# Shaping a nanobody against a Bacteroidota transcriptional regulator

The surface covered by this nanobody (VHH) belonged to a transcriptional regulator from Bacteroidota. It consisted of β-strands with neighbouring loops and parts of helices, and it mixed charged, polar and hydrophobic side chains.

Target sequence, possibly a single domain of the protein: MGGESISQENLTGNTGIEKGYHCPGHDTLKLLAAKWNPLIFRMVYERPVRFSEMLRKLPGSNRQSLAVALKELEHAGMLHRVTVKLKPLHVEYTLTEKGSAMIEVYRQVYKADKLDKNAS

Starting nanobody sequence: QVQLVESGGGLVQAGGSLRLSCAASGSISRISVMGWYRQAPGKERELVAAIPIKGGVTYYADSVKGRFTISRDNAKNTVYLQMNSLKPEDTAVYYCAAQKFGSPFPYWGQGTQVTVSS

Backbone model:
Amino acid sequence: MGGESISQENLTGNTGIEKGYHCPGHDTLKLLAAKWNPLIFRMVYERPVRFSEMLRKLPGSNRQSLAVALKELEHAGMLHRVTVKLKPLHVEYTLTEKGSAMIEVYRQVYKADKLDKNAS
Amino acid sequence: QVQLVESGGGLVQAGGSLRLSCAASGSISRISVMGWYRQAPGKERELVAAIPIKGGVTYYADSVKGRFTISRDNAKNTVYLQMNSLKPEDTAVYYCAAQKFGSPFPYWGQGTQVTVSS
């Protein structure tokens, strides 16, 4: 370790990994920025959406890449998969509480990009 | 591994109300969604209402919107279905269901009969 700060002086029983090692939320921000995820969140925010509808509405997407994206969002706890019917199988995606909180992250990014807009 | 215990079904006059409840037990740590399905004679089992366990958007079938309300007890793994303004076409066996993370296939309760007489 080349440099040090006073926050990293104590190595007794407390790991220095928490301090200065990684940005809190880095993995979450990276996930939110992935290719289709902003658009997926926009669609699912309004109402539950089925896979086939997302596929039609995301130009340039395909079944495999969309399925991977949705699985990653589900694994991250941002989406739930809800079974509407069993025969034929019909599933839809809805936001979790964590996923709904991420909508505000997108909104704040949009607001920051518009900082030269109306002073209110 | 998930046990679902339903109660509250019965016979009711059209325009009346019923409240169903369902308690989940067993291997419940990975349950992501609970809900209610119904199956009328000669028809496929279909979703009526669903609620994500850790919050989020509730789901209602179009045929029950405005009449049915799904809710849950935050302290317990129990969900409720308040059914108001009941109609004869609501007659069905109602099943509690729980979905675990990563699976589209629910665990099922035993079902409870709801019969709405005209």

All structures, and all verdicts on whether a mutation helped, hurt or maintained binding, came from computation rather than measurement. Each candidate was made from, and compared with, the best design up to that point, called the baseline. Residues were numbered sequentially along each chain, not by an antibody scheme.

## The CDR2 and CDR3 contacts

The first candidate, G55Y/G56Y/Y59D/F101M, was expected to hurt binding. In the baseline, Gly55 formed a main-chain hydrogen bond with the target's Glu97, and Gly56 lay lightly against the same stretch. Tyr59 rested on target Pro48 and Val84, and Phe101 on target Glu74 and His75. The mutant could not be placed reliably. Replacing flexible glycines with large rings may have strained CDR2, but the loss of either existing aromatic contact could also have been responsible.

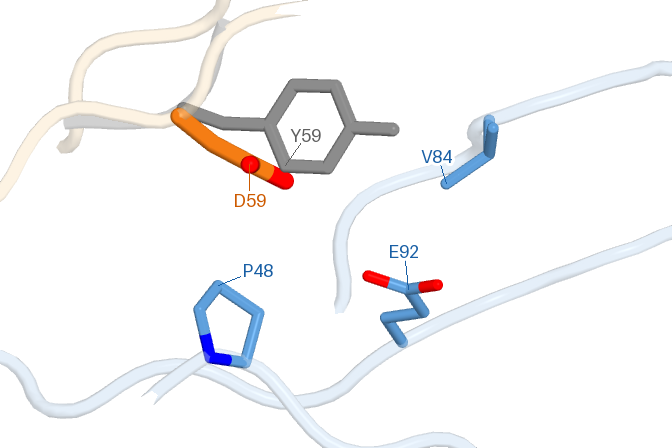
Y59D is overlaid on the baseline pose near target Pro48, Val84 and Glu92, with the old side chain gray, the new one orange and target residues blue. In every panel, a dashed line is a polar contact in that particular model; the discussion ignores those that don't recur across predictions.

K54S/Q99W/K100E/F105K was also predicted to hurt. The binder's Gln99 had hydrogen-bonded to the backbone of target Arg81 and Thr83 and to the Thr83 side chain, while Phe105 leaned on target Leu89. Lys54 only grazed the target, and Lys100 made no lasting contact. The mutations put a bulky ring at a polar contact and a charge at a hydrophobic one, although no dependable complex emerged to show which mattered.

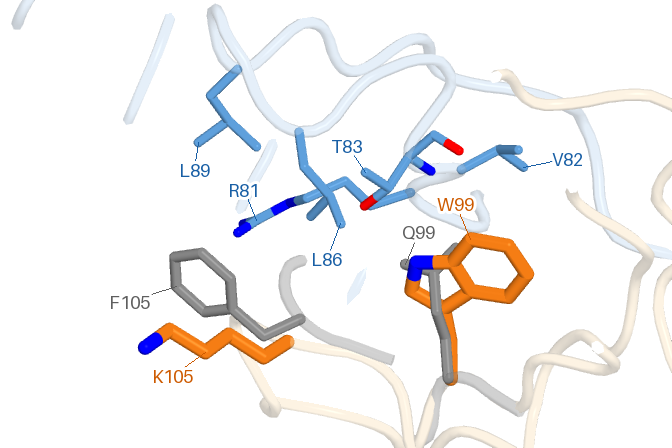
Q99W and F105K are superimposed on the baseline pose beside target Arg81, Thr83, Leu86 and Leu89.

For P52A/Q99D/F101Y/F105Y, the expectation was again that binding would suffer. The candidate trimmed Pro52, which sat against the target's His80, made position 99 acidic and added hydroxyls to both CDR3 phenylalanines. Its position on the target was uncertain, and the four effects could not be separated.

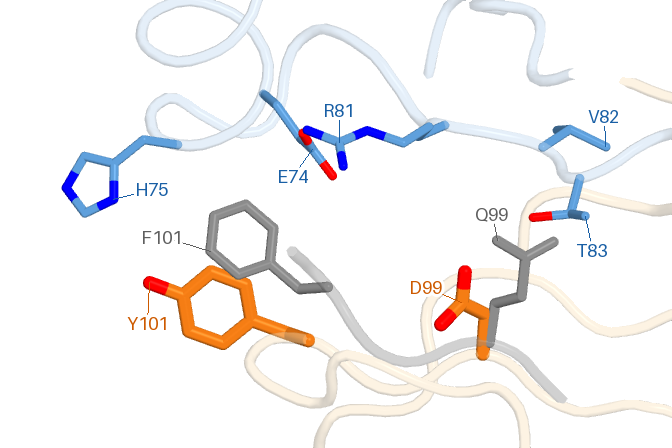
F101Y and Q99D are laid onto the baseline pose with target Glu74, His75, Arg81 and Thr83.

K54T alone was expected to make little difference. Whereas lysine had brushed the target's Glu97, threonine hydrogen-bonded to target His80, and the backbone of binder Ser32 gained a bond to that same histidine. These added bonds brought no clear predicted benefit, so the starting design remained the baseline.

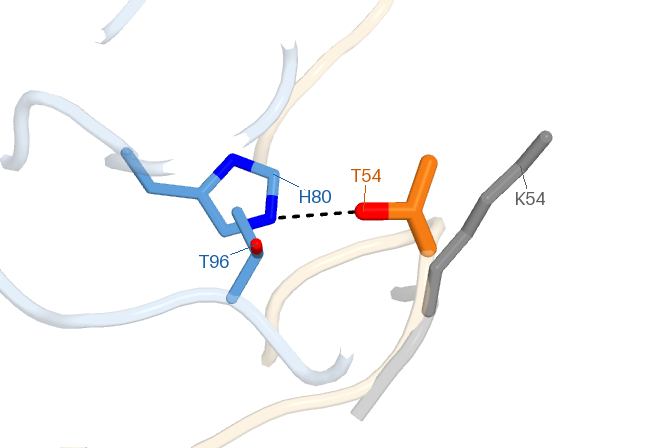
K54T is shown with target His80 and Thr96.

Combining it with other mutations, as P52I/K54T/Q99D/F105Y, was predicted to hurt. No trustworthy arrangement replaced the baseline contacts of Pro52, Gln99 and Phe105. Because K54T had been harmless alone, suspicion fell on the other three, of which Q99D and F105Y had already appeared together in an unfavorable candidate.

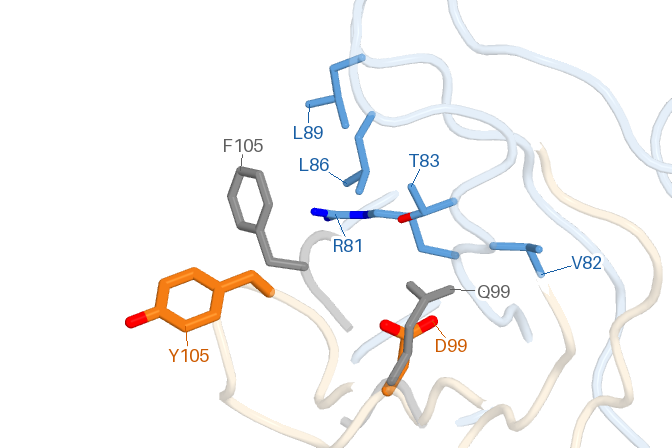
Q99D and F105Y are overlaid on the baseline pose near target Arg81, Thr83, Leu86 and Leu89.

## CDR3 along the target strand

With Q99F, binding was expected to stay about the same. The glutamine's hydrogen bonds to target Arg81 and Thr83 gave way to contacts between the new ring and target Pro48, Val82 and Thr94. However, the nanobody was modelled in a different pose, so this did not show that phenylalanine fitted the glutamine's original site. The mutation was not kept.

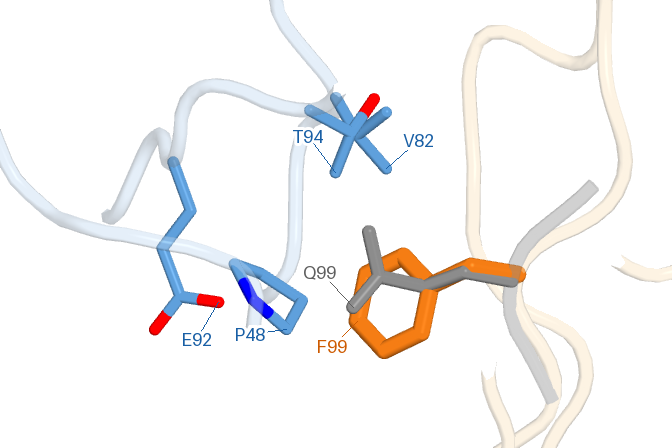
Q99F appears with target Pro48, Val82, Glu92 and Thr94, the old binder being laid onto the new pose.

Farther along CDR3, P106W was predicted to hurt. Pro106 had made only glancing contact with the target's Leu86, and the tryptophan variant found no well-defined placement. With so little contact to lose, the cause may have been the bulk of the indole ring or a change in loop shape.

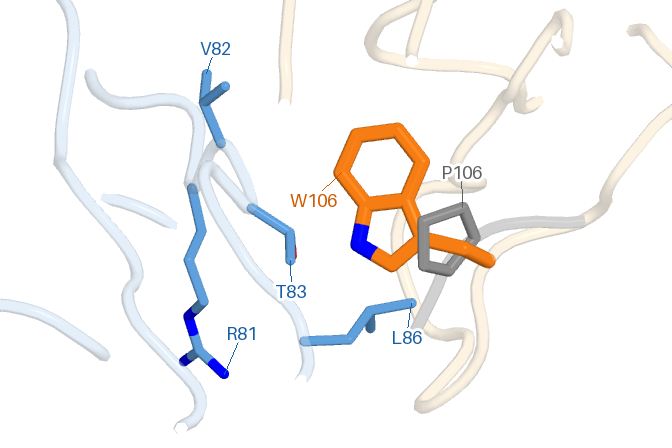
P106W is superimposed on the baseline pose beside target Arg81, Val82, Thr83 and Leu86.

Q99D, now on its own, was expected to hurt, and the complex became uncertain. Glutamine's amide can donate hydrogen bonds to backbone carbonyls, whereas aspartate is shorter, charged and unable to donate. Since phenylalanine had been tolerated in another pose, a reasonable inference was that aspartate gave up the bonds to target Arg81 and Thr83 without offering hydrophobic contact in exchange.

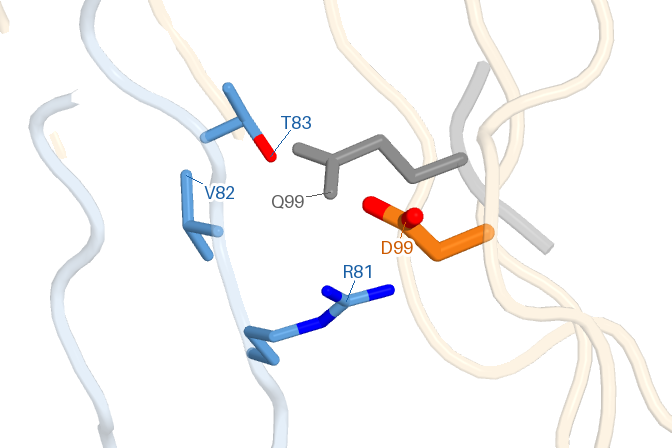
Q99D is shown against target Arg81, Val82 and Thr83.

## Around the target's Pro48 and Thr94

V57L was expected neither to help nor to hurt. The binder's Val57 had formed a main-chain hydrogen bond with target Leu95, while leucine only skimmed Thr94 and Leu95. That bond was apparently dispensable, and the baseline stood.

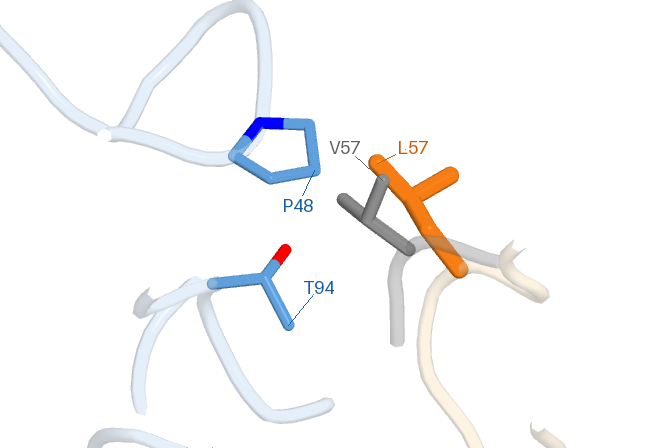
V57L is shown near target Pro48 and Thr94.

The broader candidate S32N/V57R/F101G/G102H likewise left predicted binding about level. Asn32 sat more closely on target His80 than serine had, and Arg57 traded the Leu95 bond for contact with target Pro48. Gly101 lost most of the phenylalanine's contact with target Glu74 and His75. His102, replacing a glycine whose backbone had bonded to Glu74, covered both residues, hydrogen-bonded to Glu74 and made a backbone bond to target Arg81. Binder Phe105 also gained contact with target Leu86. Gains and losses may have cancelled, and none of the mutations was retained.

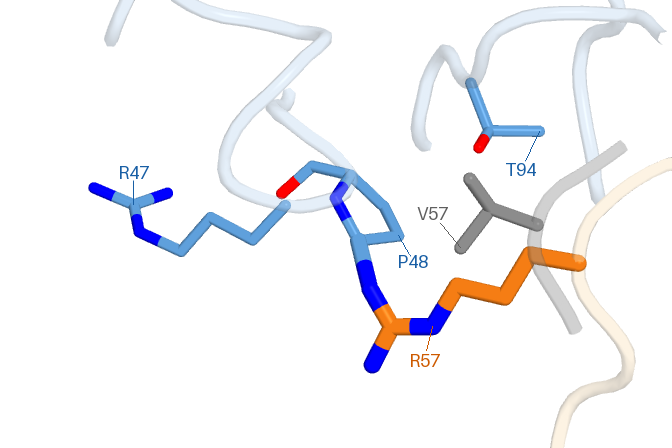
V57R is shown with target Arg47, Pro48 and Thr94.

No appreciable change was predicted for V57F either. Its ring lay against target Pro48 and Thr94, in place of the main-chain bond to Leu95. Position 57 had thus accepted aliphatic, aromatic and, in combination, charged replacements without evident advantage. Valine stayed.

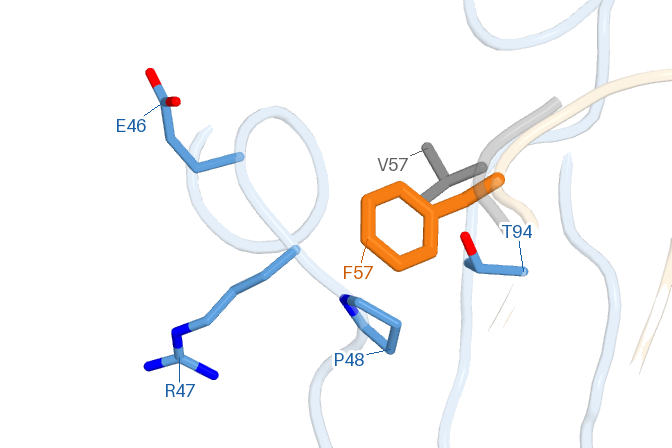
V57F is shown beside target Glu46, Arg47, Pro48 and Thr94.

G56V/Y59F/G102F/F105N was expected to hurt. It removed the hydroxyl from Tyr59, which lay over target Pro48 and Val84, and the ring from Phe105, which met target Leu89. It also enlarged Gly56, close to target Leu95, and Gly102, bonded to target Glu74. Glycine permits backbone shapes that other residues resist, so loop strain was plausible, but the modelled complex was too uncertain to confirm it.

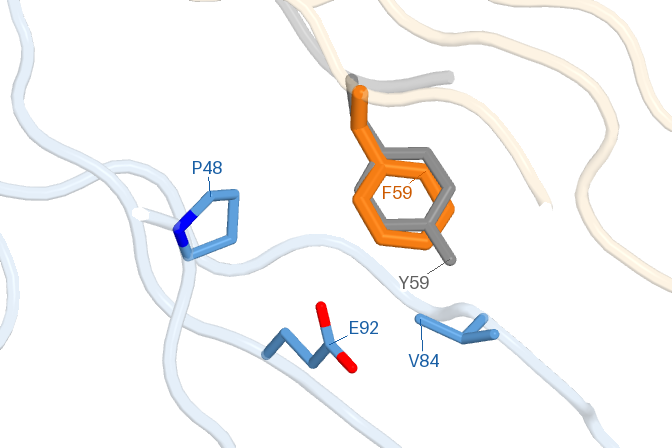
Y59F is shown with target Pro48, Val84 and Glu92.

## The target's His80 and the flanking helices and strands

In CDR1, S32L was predicted to hurt. Ser32 had just reached the target's His80, and the leucine variant could not be positioned with confidence. Asparagine had been tolerated here alongside other mutations, which suggested that the site suited a small polar residue better than a larger hydrophobic one.

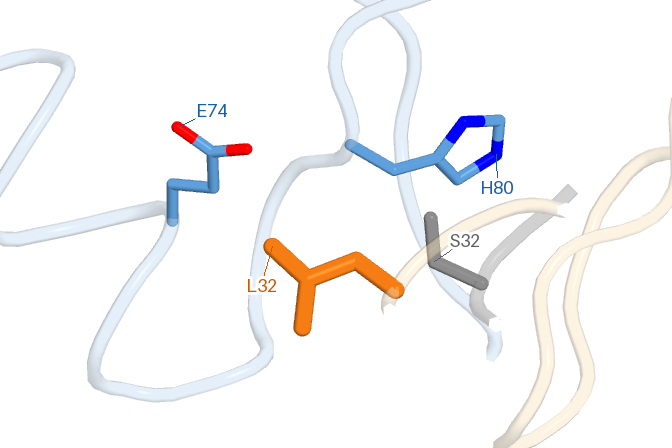
S32L is shown near target Glu74 and His80.

The prediction for A50L/G55F/Y59W/F101D was that it would hurt as well. Larger side chains replaced Ala50 near target Val82, Gly55 at target Glu97, and Tyr59 over target Pro48 and Val84. An acid replaced the ring beside target Glu74. Crowding and charge repulsion were both possible, with no reliable structure to distinguish them.

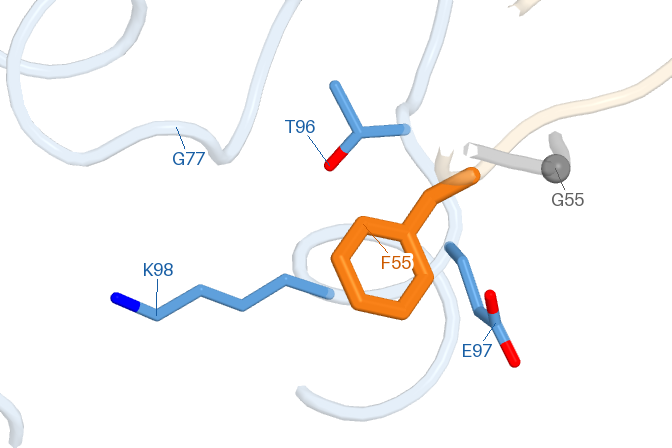
G55F is overlaid on the baseline pose with target Gly77, Thr96, Glu97 and Lys98.

I53F/F101Y/P104D/P106L was expected to help greatly, and it became the baseline. Pro104 had offered a backbone hydrogen bond to target Thr83, whereas Asp104 formed salt bridges with target Lys71 and Arg81, matching a negative charge to a basic patch. Tyr101 kept the contact with target Glu74 and exchanged His75 for Gly77, His80 and Thr96. Leu106 settled against target Thr83, where proline had merely grazed Leu86. Phe53 lightly touched target His80, from a position that had lacked steady contact.

Elsewhere, binder Arg30 gained a hydrogen bond to the backbone of target His75, and Ser32 bonded to His80 through both backbone and side chain. Gln99 lost its bonds to the target backbone, and Phe105 left Leu89. The salt bridges and the tyrosine's wider contact were attractive explanations, but no single mutation could be credited.

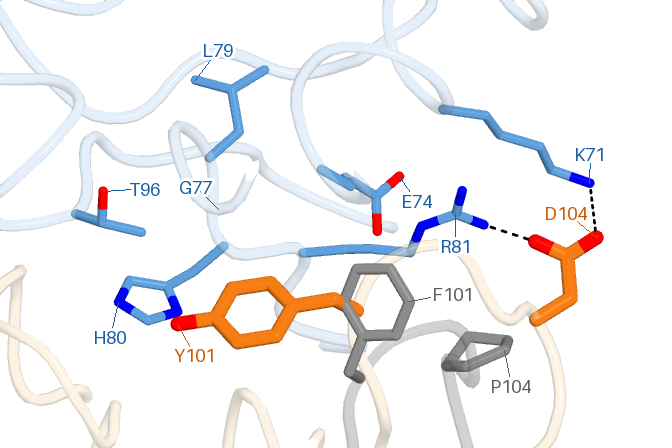
F101Y and P104D are shown among target Lys71, Glu74, Gly77, His80, Arg81 and Thr96.

Against this baseline, Y59S was expected to hurt badly. The tyrosine had rested on target Val84, while serine made only faint contact with Pro48 and Thr94. The binder also lost the Arg30 bond to His75, the Ser32 side-chain bond to His80 and the Asp104 salt bridge to Lys71. Such scattered losses suggested that the ring helped to seat the whole nanobody, and Tyr59 was kept.

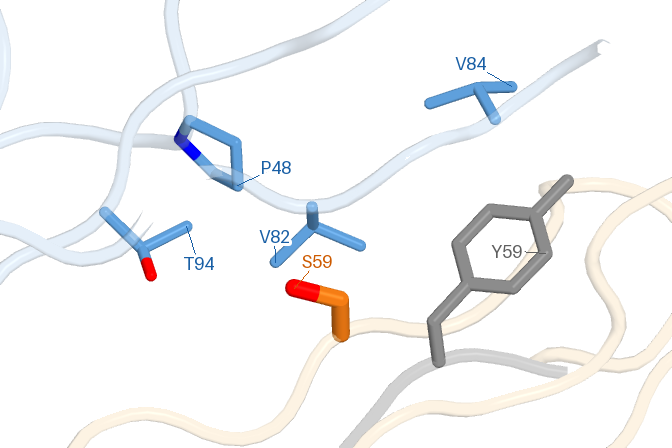
Y59S is shown with target Pro48, Val82, Val84 and Thr94.

R30I, too, was predicted to hurt severely. Isoleucine could not reproduce the arginine's hydrogen bond to the backbone of target His75 and made no persistent contact. The bonds from binder Ser32 to His80 disappeared, as did a main-chain bond between binder Lys54 and target Glu97. The long, hydrogen-donating arginine probably steadied this side of the interface, and it stayed.

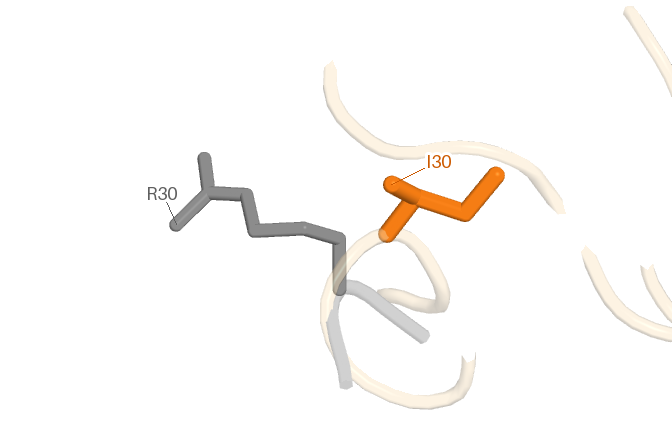
R30I is shown with the old binder laid onto the new pose and no target residue near enough to draw.

K54T, tried again on the current baseline, was expected to help and was adopted. Lys54 had used its backbone to bond with target His80 and Glu97. Threonine kept the His80 bond, reached the Glu97 backbone with its hydroxyl and nestled against that residue. Binder Gly56 gained a main-chain bond to target Leu95, although the Ser32 side chain and Gly55 backbone lost bonds to His80. The same mutation had been neutral in the starting design, so its value apparently depended on how the surrounding loops sat.

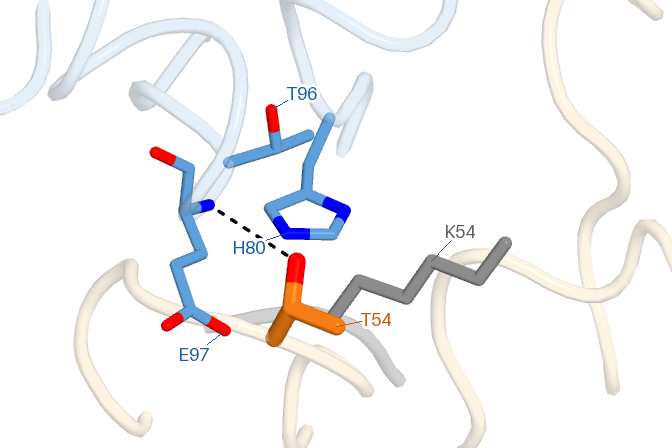
K54T is shown with target His80, Thr96 and Glu97.

## The interface as a whole

The best design overall carried I53F/K54T/F101Y/P104D/P106L. It was predicted to bind far better than the starting nanobody, although confidence in its modelled interface was only moderate.

Final nanobody sequence: QVQLVESGGGLVQAGGSLRLSCAASGSISRISVMGWYRQAPGKERELVAAIPFTGGVTYYADSVKGRFTISRDNAKNTVYLQMNSLKPEDTAVYYCAAQKYGSDFLYWGQGTQVTVSS

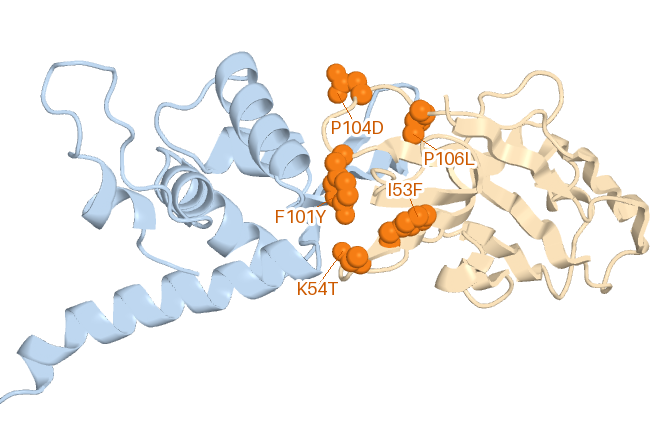
The whole final complex is shown with the target pale blue, the binder pale orange and side chains that differ from the start as orange spheres.

In CDR3, the predictions favored an acid at 104 facing target Lys71 and Arg81, a tyrosine at 101 spanning Glu74 to His80, and an aliphatic residue at 106 against Thr83. These preferences were supported only as a set, together with Phe53. Single mutations gave firmer support to a long hydrogen-bond donor at 30 for the target's His75 backbone, an aromatic ring at 59 over Val84 and, once that set was present, a small hydroxyl-bearing threonine at 54 beside Glu97.

The target's His80 was a focus of the modelled interface, surrounded by binder Ser32, Val33, Pro52, Thr54 and Tyr101. Framework residues Tyr37, Arg45, Leu47 and Trp108 covered target Thr83, Val84 and Leu86, but were never varied. Position 57 tolerated several side chains without reward.

The predictions argued against leucine at 32, aspartate at 99 and tryptophan at 106 in the starting design, and strongly against isoleucine at 30 or serine at 59 in the improved one. They also discouraged bulky replacements for Gly55 and Gly56, though less certainly, because those were tried only alongside other mutations.